The target was an RNase H type-1 domain-containing protein from Lactobacillus.

Target sequence: MIMNEVFEFNEKIAKMANGLTPNKAIVFTAGSYSDEKPDQVGWALVILHKPEEKPIPFSGIAKEQNKEGEKKTGHRNIFGEVYAAEKAFDWAKNNGIKTLYLYSMYKEIHGWLKENHDANYKMTQKFQRIGLDFQTNIHLLVGDNYKVISKSKYGKMAKDLAQKIEE

Starting minibinder sequence: SERIDREIERLIALANRLLADPAADIVMRYDLDGIREVLKELRDGPVPDAERRDMLSRIIPVLARIIREIRRQ

Backbone model:
């Protein structure tokens, strides 16, 4: 029963959040894309940083700009997730984080950052370099149960934020 | 069992009332929606009564915490 796994995951996250120290954080990321607005990608992150504090949301629109001689990428949903993850890395660096737990609905992020999988596009190759460099100074843990993450409390919140801002 | 079925329905009704409470903030609402989905799977799915009782014993304390949080507001 997938919803039992989701309930247990949510309780695990709540327990982790209650044990956070000032140098640790949990982040859920999401990207959103709509055929009705093909030049825009919504992104969001939801940050758990201190016990007893409300989650910190960030969201926005990322516009994909064609470079001279290039067409739009075929991976707009990926672009939103990658962009949100980069924003999470920047936030962590700016807030003295030494351990970051990253939960993404896009399984390739785990593959690129933890399994040394090849990134096949200029954008994802750049992301992989950024993420590997980030890990030289910050302990990064990346969740890999993306189906459970996407149905989780904070995963749904991040996804709804990414979808709402793109509207 | 009939007793477990009644308990599940009671808890779904409670979750619906809490979702309607204006003091339930956005985080509580995501929690309540998730709990309601679990309760519906326990009601509608082929879940043995022993597993139903175990899950209810885990869900009830979470609902109690949400109620206390609402009352603090």
């Amino acid at each position: 029963m997938i919803m039992n796994e989701v309930f247990e995951f949510n309780e695990k996250i709540a327990k982790m959040a209650n044990g956070l120290t000032p140098n640790k954080a949990i982040v859920f990321t999401a990207g959103s894309y709509s055929d009705e607005k093909p030049d825009q990608v919504g992104w969001a992150l939801v940050i758990l940083h201190k016990p007893e504090e409300k989650p910190i949301p960030f969201s926005g629109i990322a516009k994909e700009q064609n470079k001279e001689g290039e067409k739009k990428t075929g991976h707009r949903n990926i672009f939103g997730e990658v962009y949100a993850a980069e924003k999470a890395f920047d936030w962590a660096k700016n807030n003295g984080i030494k351990t970051l737990y990253l939960y993404s609905m896009y399984k390739e992020i785990h593959g690129w950052l933890k399994e040394n999988h090849d990134a096949n596009y200029k954008m994802t190759q750049k992301f992989q370099r950024i993420g590997l460099d980030f890990q030289t100074n910050i302990h990064l843990l990346v969740g890999d149960n993306y189906k459970v993450i996407s149905k989780s409390k904070y995963g749904k919140m991040a996804k709804d934020l990414a979808q709402k801002i793109e509207e | 069992s009939e007793r477990i079925d009644r308990e599940i329905e009671r808890l779904i009704a409670l979750a619906n009332r809490l979702l309607a409470d204006p003091a339930a903030d956005i985080v509580m609402r995501y929690d309540l929606d998730g709990i309601r989905e679990v309760l519906k799977e326990l009601r509608d799915g082929p879940v043995p009564d022993a597993e139903r009782r175990d899950m209810l014993s885990r869900i009830i304390p979470v609902l109690a915490r949400i109620i206390r949080e609402i009352r603090r507001q």

All structures and outcomes here were computed, so each change in binding is a prediction rather than a measurement.

## Design 1: positions 31 and 33

The first design put proline in place of Asp31 and serine in place of Asp33, both in the binder's second helix. Asp31 had formed a salt bridge with target Lys153, while Asp33 only grazed target Lys156. The pair was predicted to be severely damaging, and the starting sequence remained the incumbent, the best design so far. No reliable bound arrangement emerged. Proline removed a charge and tends to disrupt helices, making it the likelier cause, although the swaps were not separated.

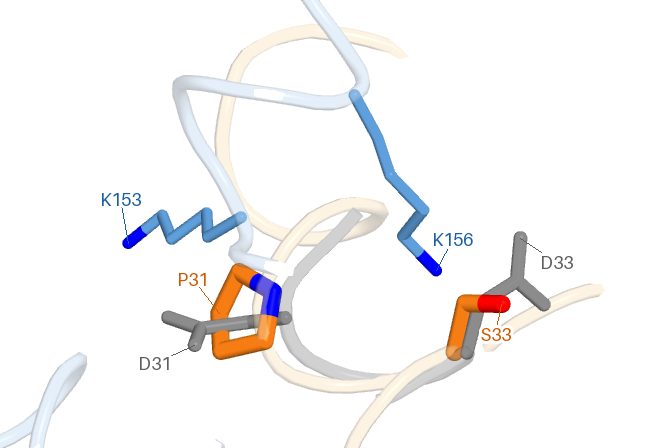
Proline in place of Asp31 and serine in place of Asp33, overlaid on the earlier pose near target Lys153 and Lys156, with old side chains gray, new ones orange and target residues blue. The close-ups each come from a single predicted structure, whose polar contacts are dashed; the text follows the consensus of the predictions, so the two can differ.

## Design 2: position 59

Glutamine went in place of Ile59, a residue of the binder's third helix that rested against target Phe7. The result was a poorer predicted binder and was set aside. Glutamine still touched Phe7, but a polar amide with no hydrogen-bond partner on the target probably suited the ring less well than a hydrocarbon.

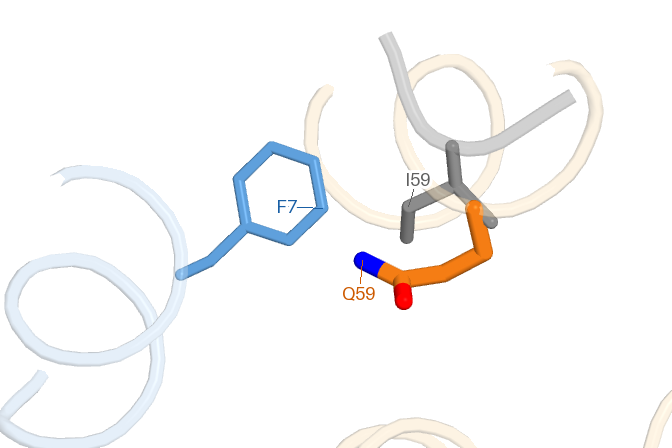
Glutamine in place of Ile59, beside target Phe7.

## Design 3: position 30

Isoleucine was tried in place of Tyr30, in the second helix. The tyrosine had lain against target Lys156, Met157 and Asp160 and hydrogen-bonded to Asp160. A large predicted loss followed, and Tyr30 stayed. The variant could not be placed on the target with confidence. Isoleucine lacks both the broad ring and the hydroxyl, and either may have been needed to anchor the binder on this target helix.

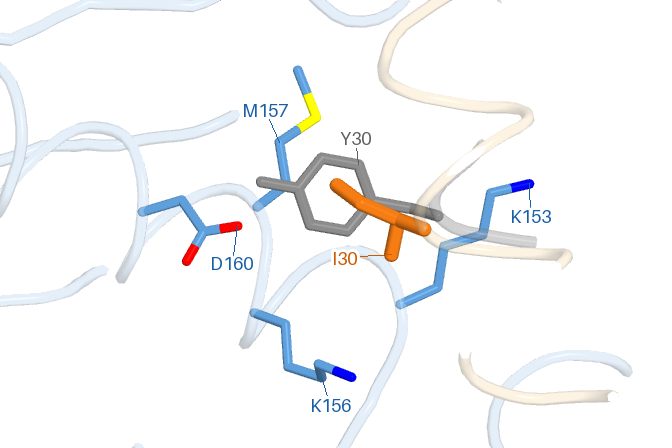
Isoleucine in place of Tyr30, with target Lys153, Lys156, Met157 and Asp160.

## Design 4: position 41

Farther along the second helix, isoleucine went in place of Glu41, which had touched target Met1 and Met3 and hydrogen-bonded to the Met3 backbone. The swap was predicted to impair binding and was dropped. Isoleucine kept only the packing against Met3. Despite the nearby methionines, this position seemed to need an acceptor for the exposed backbone NH groups at the start of the target's helix.

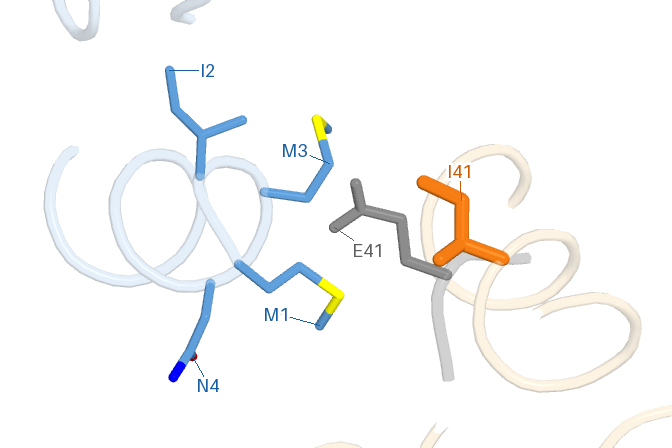
Isoleucine in place of Glu41, near target Met1, Ile2, Met3 and Asn4.

## Design 5: position 27

This design carried tyrosine in place of Val27, early in the second helix, where valine had touched Pro55 in a target loop. It was predicted to boost binding and became the incumbent. Tyrosine reached target Lys54 and Met157 as well as Pro55, and hydrogen-bonded to the Pro55 backbone. The larger side chain probably helped by spanning the space between the loop and the neighboring helix.

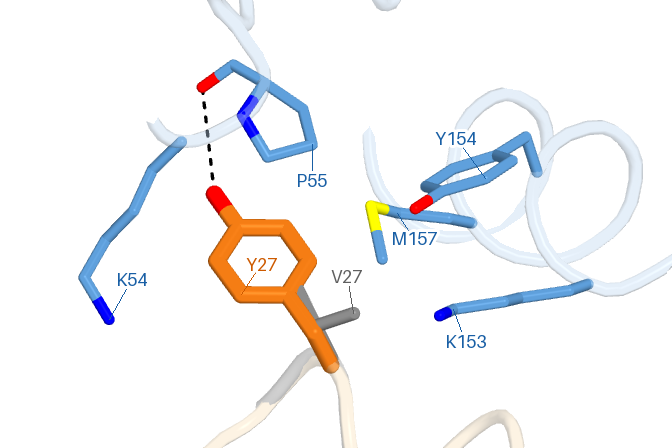
Tyrosine in place of Val27, among target Lys54, Pro55, Lys153, Tyr154 and Met157.

## Design 6: position 59

Glutamine in place of Ile59 was tried again, now alongside Tyr27, with the isoleucine still lying on target Phe7. It was predicted to diminish binding and was not kept. As before, glutamine met the ring without gaining a hydrogen bond to the target, suggesting that the distant tyrosine had done little to alter its surroundings.

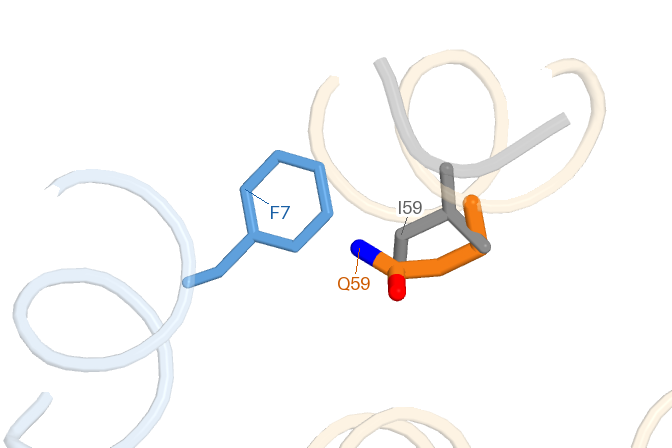
Glutamine in place of Ile59 in the Tyr27 background, beside target Phe7.

## Design 7: positions 34 and 55

Valine went in place of Gly34 in the second helix, and leucine in place of Met55 in the third. Glycine had scarcely reached target Met3, whereas methionine had contacted target Asn4 and Phe7. Together the swaps gave a predicted gain, and both were carried forward.

Val34 packed against target Met3, Val6 and Phe7, and Leu55 retained the methionine's partners. Binder Tyr27 picked up target Tyr154 but lost its hydrogen bond, and binder Asp25 lost a salt bridge to target Lys54. Filling the space over a hydrophobic patch was a plausible benefit of valine, though its share could not be separated from leucine's.

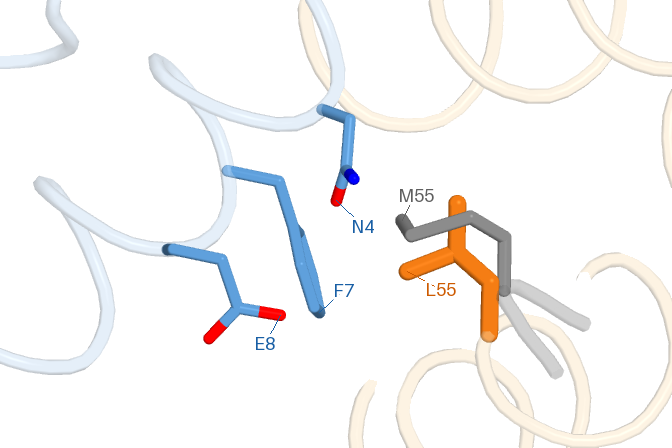
Leucine in place of Met55, near target Asn4, Phe7 and Glu8.

## Design 8: positions 31 and 58

Asparagine in place of Asp31 was combined with histidine in place of Arg58, in the third helix. The old residues had formed salt bridges with target Lys153 and Glu8, respectively. The combination was a far poorer predicted binder, leaving the incumbent unchanged. No dependable complex was obtained. Asparagine is neutral and histidine is short and mostly uncharged, so both ion pairs were probably forfeited, but the cost of each was unresolved.

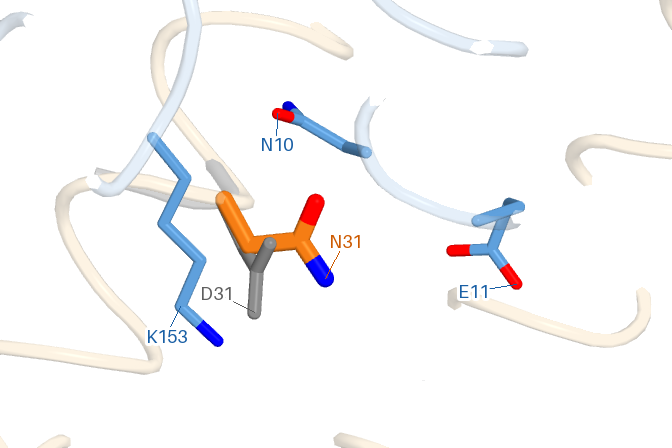
Asparagine in place of Asp31, with target Asn10, Glu11 and Lys153.

## Design 9: position 58

Next came isoleucine in place of Arg58 alone, again replacing the partner of target Glu8. This was predicted to impair binding greatly, and arginine was retained. Isoleucine packed on target Phe7, but the salt bridge disappeared and binder Val34 lost touch with target Met3. Hydrophobic contact apparently could not substitute for a long, positively charged side chain here.

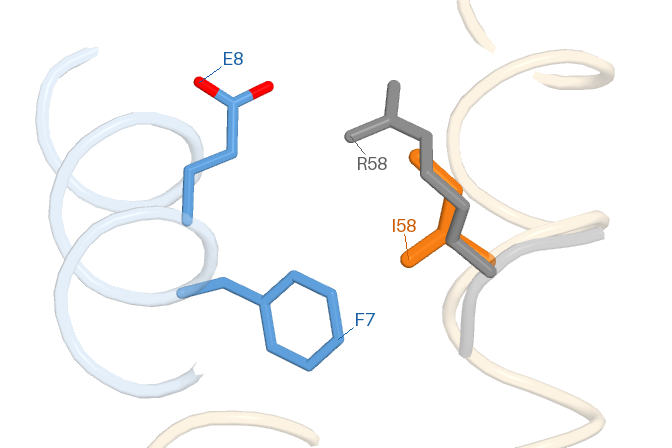
Isoleucine in place of Arg58, beside target Phe7 and Glu8.

## Design 10: position 38

Alanine was put in place of Val38, which faced target Met3 from the second helix. The swap was predicted to be advantageous and entered the incumbent. Though smaller, alanine touched both Met3 and Phe7. Binder Glu37 gained salt bridges to target Lys151 and Lys156, and Tyr27 recovered its hydrogen bond, while binder residues 27, 30 and 34 each gave up some packing. The small, helix-favoring residue may have let the helix settle more comfortably against the target.

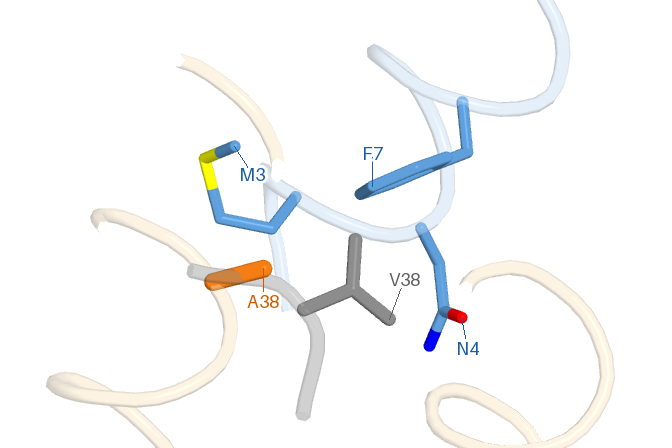
Alanine in place of Val38, near target Met3, Asn4 and Phe7.

## Design 11: position 57

Glycine went in place of Ser57, a third-helix residue with no lasting target contact. The swap was predicted to be tolerated, but with no clear gain it was not adopted. Glycine made no steady contact either, consistent with a position outside the interface.

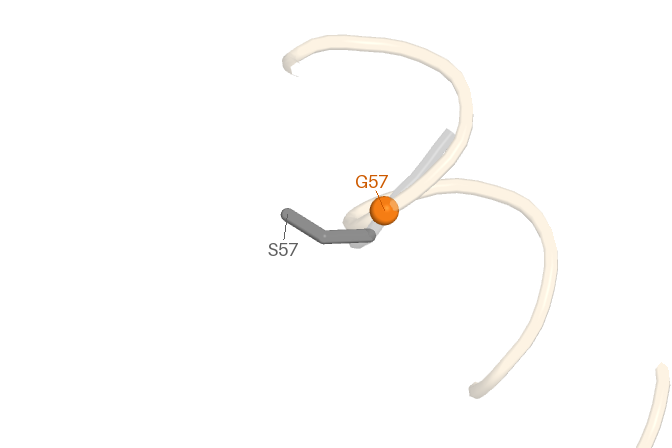
Glycine in place of Ser57, with no target residue close enough to be drawn.

## Design 12: positions 27 and 34

This design had valine in place of Tyr27 and leucine in place of Val34. Tyrosine had contacted target Lys54, Pro55 and Met157, with a hydrogen bond to the Pro55 backbone, and Val34 had touched target Phe7 and Lys156. Predicted binding was essentially unchanged, so the incumbent stood.

Val27 packed against target Pro55, Lys153 and Tyr154, and Leu34 against Phe7. Binder Tyr30 regained target Lys153, while Glu37 lost its bridge to Lys151 and binder Val62 left Phe7. Leucine might have offset the loss of tyrosine, or tyrosine might have mattered less in this background.

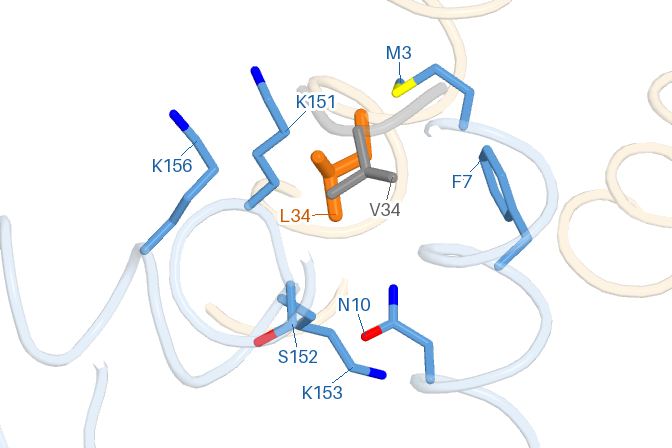
Leucine in place of Val34, with target Met3, Phe7, Asn10, Lys151, Ser152, Lys153 and Lys156.

## Design 13: position 42

Methionine was tried in place of Leu42, a second-helix residue touching target Met1. A predicted loss resulted, and leucine stayed. Methionine still reached Met1, but binder Arg58 and Val62 lost their packing against target Asn4 and Phe7, respectively. Because both lay in the third helix, leucine may have helped hold that helix in position.

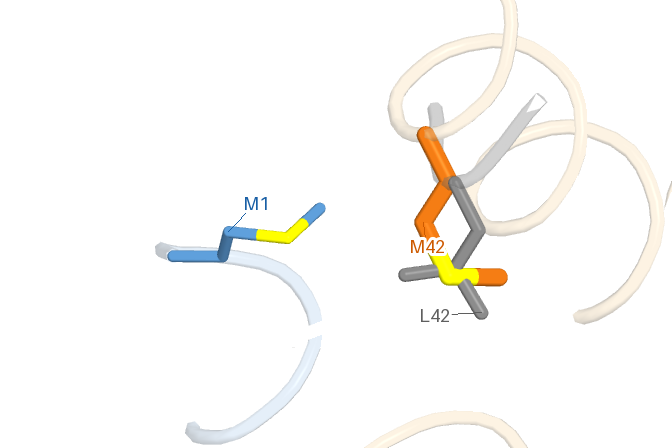
Methionine in place of Leu42, beside target Met1.

## Design 14: positions 2 and 33

Alanine went in place of Glu2 in the binder's first helix, and glutamate in place of Asp33. Glu2 had no persistent target contact, and Asp33 merely brushed target Lys156. The pair was predicted to be tolerated, without benefit, and neither swap was kept. Neither new side chain engaged the target steadily, although binder Tyr30 gained contact with target Lys153. Both positions appeared peripheral.

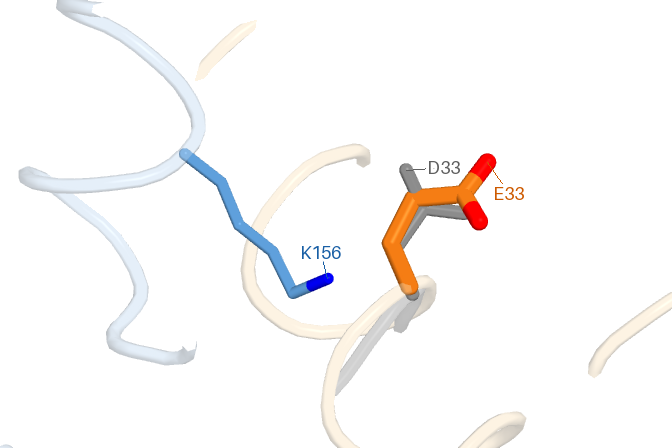
Glutamate in place of Asp33, near target Lys156.

## Design 15: positions 51 and 59

Arginine in place of Glu51 was paired with glutamine in place of Ile59, both in the third helix. Glu51 had only skimmed target Met1, and Ile59 lay on target Phe7. The design was predicted to improve binding and became the incumbent.

Arg51 formed a salt bridge with target Glu8, and Gln59 now hydrogen-bonded to target Asn4 while still touching Phe7. Binder Tyr30 and Val34 gained packing, although Tyr27 lost its hydrogen bond and Glu37 its salt bridges. Glutamine alone had twice been a predicted loss, so the charge reversal near Glu8 was an attractive explanation. However, arginine was never tested alone, and glutamine may have become useful once its amide found a partner.

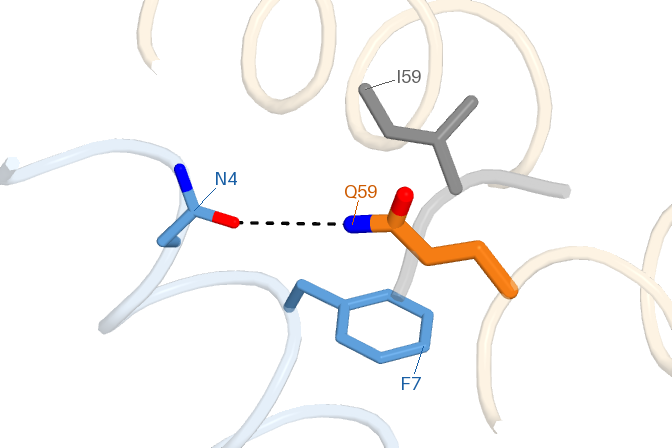
Glutamine in place of Ile59, with target Asn4 and Phe7.

## Design 16: position 35

Leucine was put in place of Ile35, which contacted target Phe7 from the second helix. Predicted binding hardly changed, and the incumbent was retained. Leucine also lay against Phe7, suggesting that hydrophobic bulk mattered more here than the position of the branch.

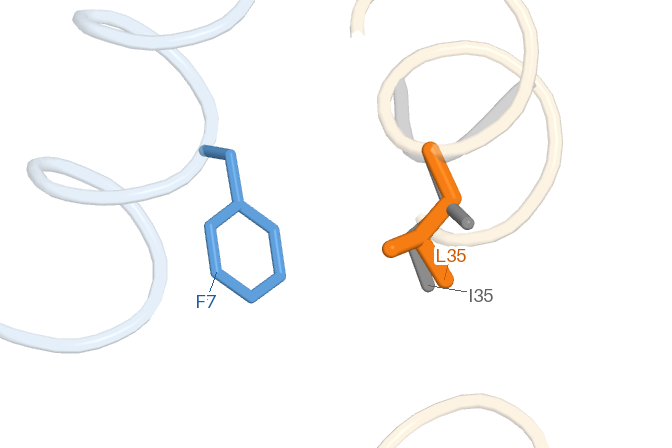
Leucine in place of Ile35, beside target Phe7.

## What the predictions favored

Design 15 was the best overall, a much better predicted binder than the start, with a confidently modelled interface. It carried Tyr27, Val34, Ala38, Arg51, Leu55 and Gln59.

Final sequence: SERIDREIERLIALANRLLADPAADIYMRYDLDVIREALKELRDGPVPDARRRDLLSRQIPVLARIIREIRRQ

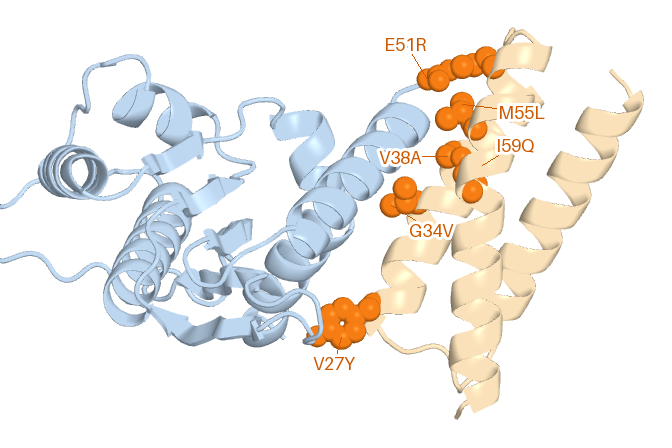
The final complex, with the target pale blue, the binder pale orange and side chains that differ from the start shown as orange spheres.

The predictions favored hydrophobic cover over target Met3, Val6 and Phe7, supplied by binder Val34, isoleucine or leucine at 35, and a small alanine at 38. Around that patch they favored polar partners: Glu41 for the backbone of target residues 2 to 4, Arg58 for Glu8 and Glu11, and Arg51 for Glu8. Glutamine at 59 appeared in a predicted gain only alongside Arg51, when it reached target Asn4.

Across the interface, they favored binder Tyr30 against target Lys156, Met157 and Asp160, and probably the negative charge of Asp31 opposite Lys153. Tyrosine at 27 suited the loop at target Pro55, though it was dispensable in a design with Leu34. The swaps to avoid were isoleucine at binder positions 30, 41 or 58, methionine at 42, and those leaving a polar group unpaired against Phe7, with proline in the second helix a further likely hazard.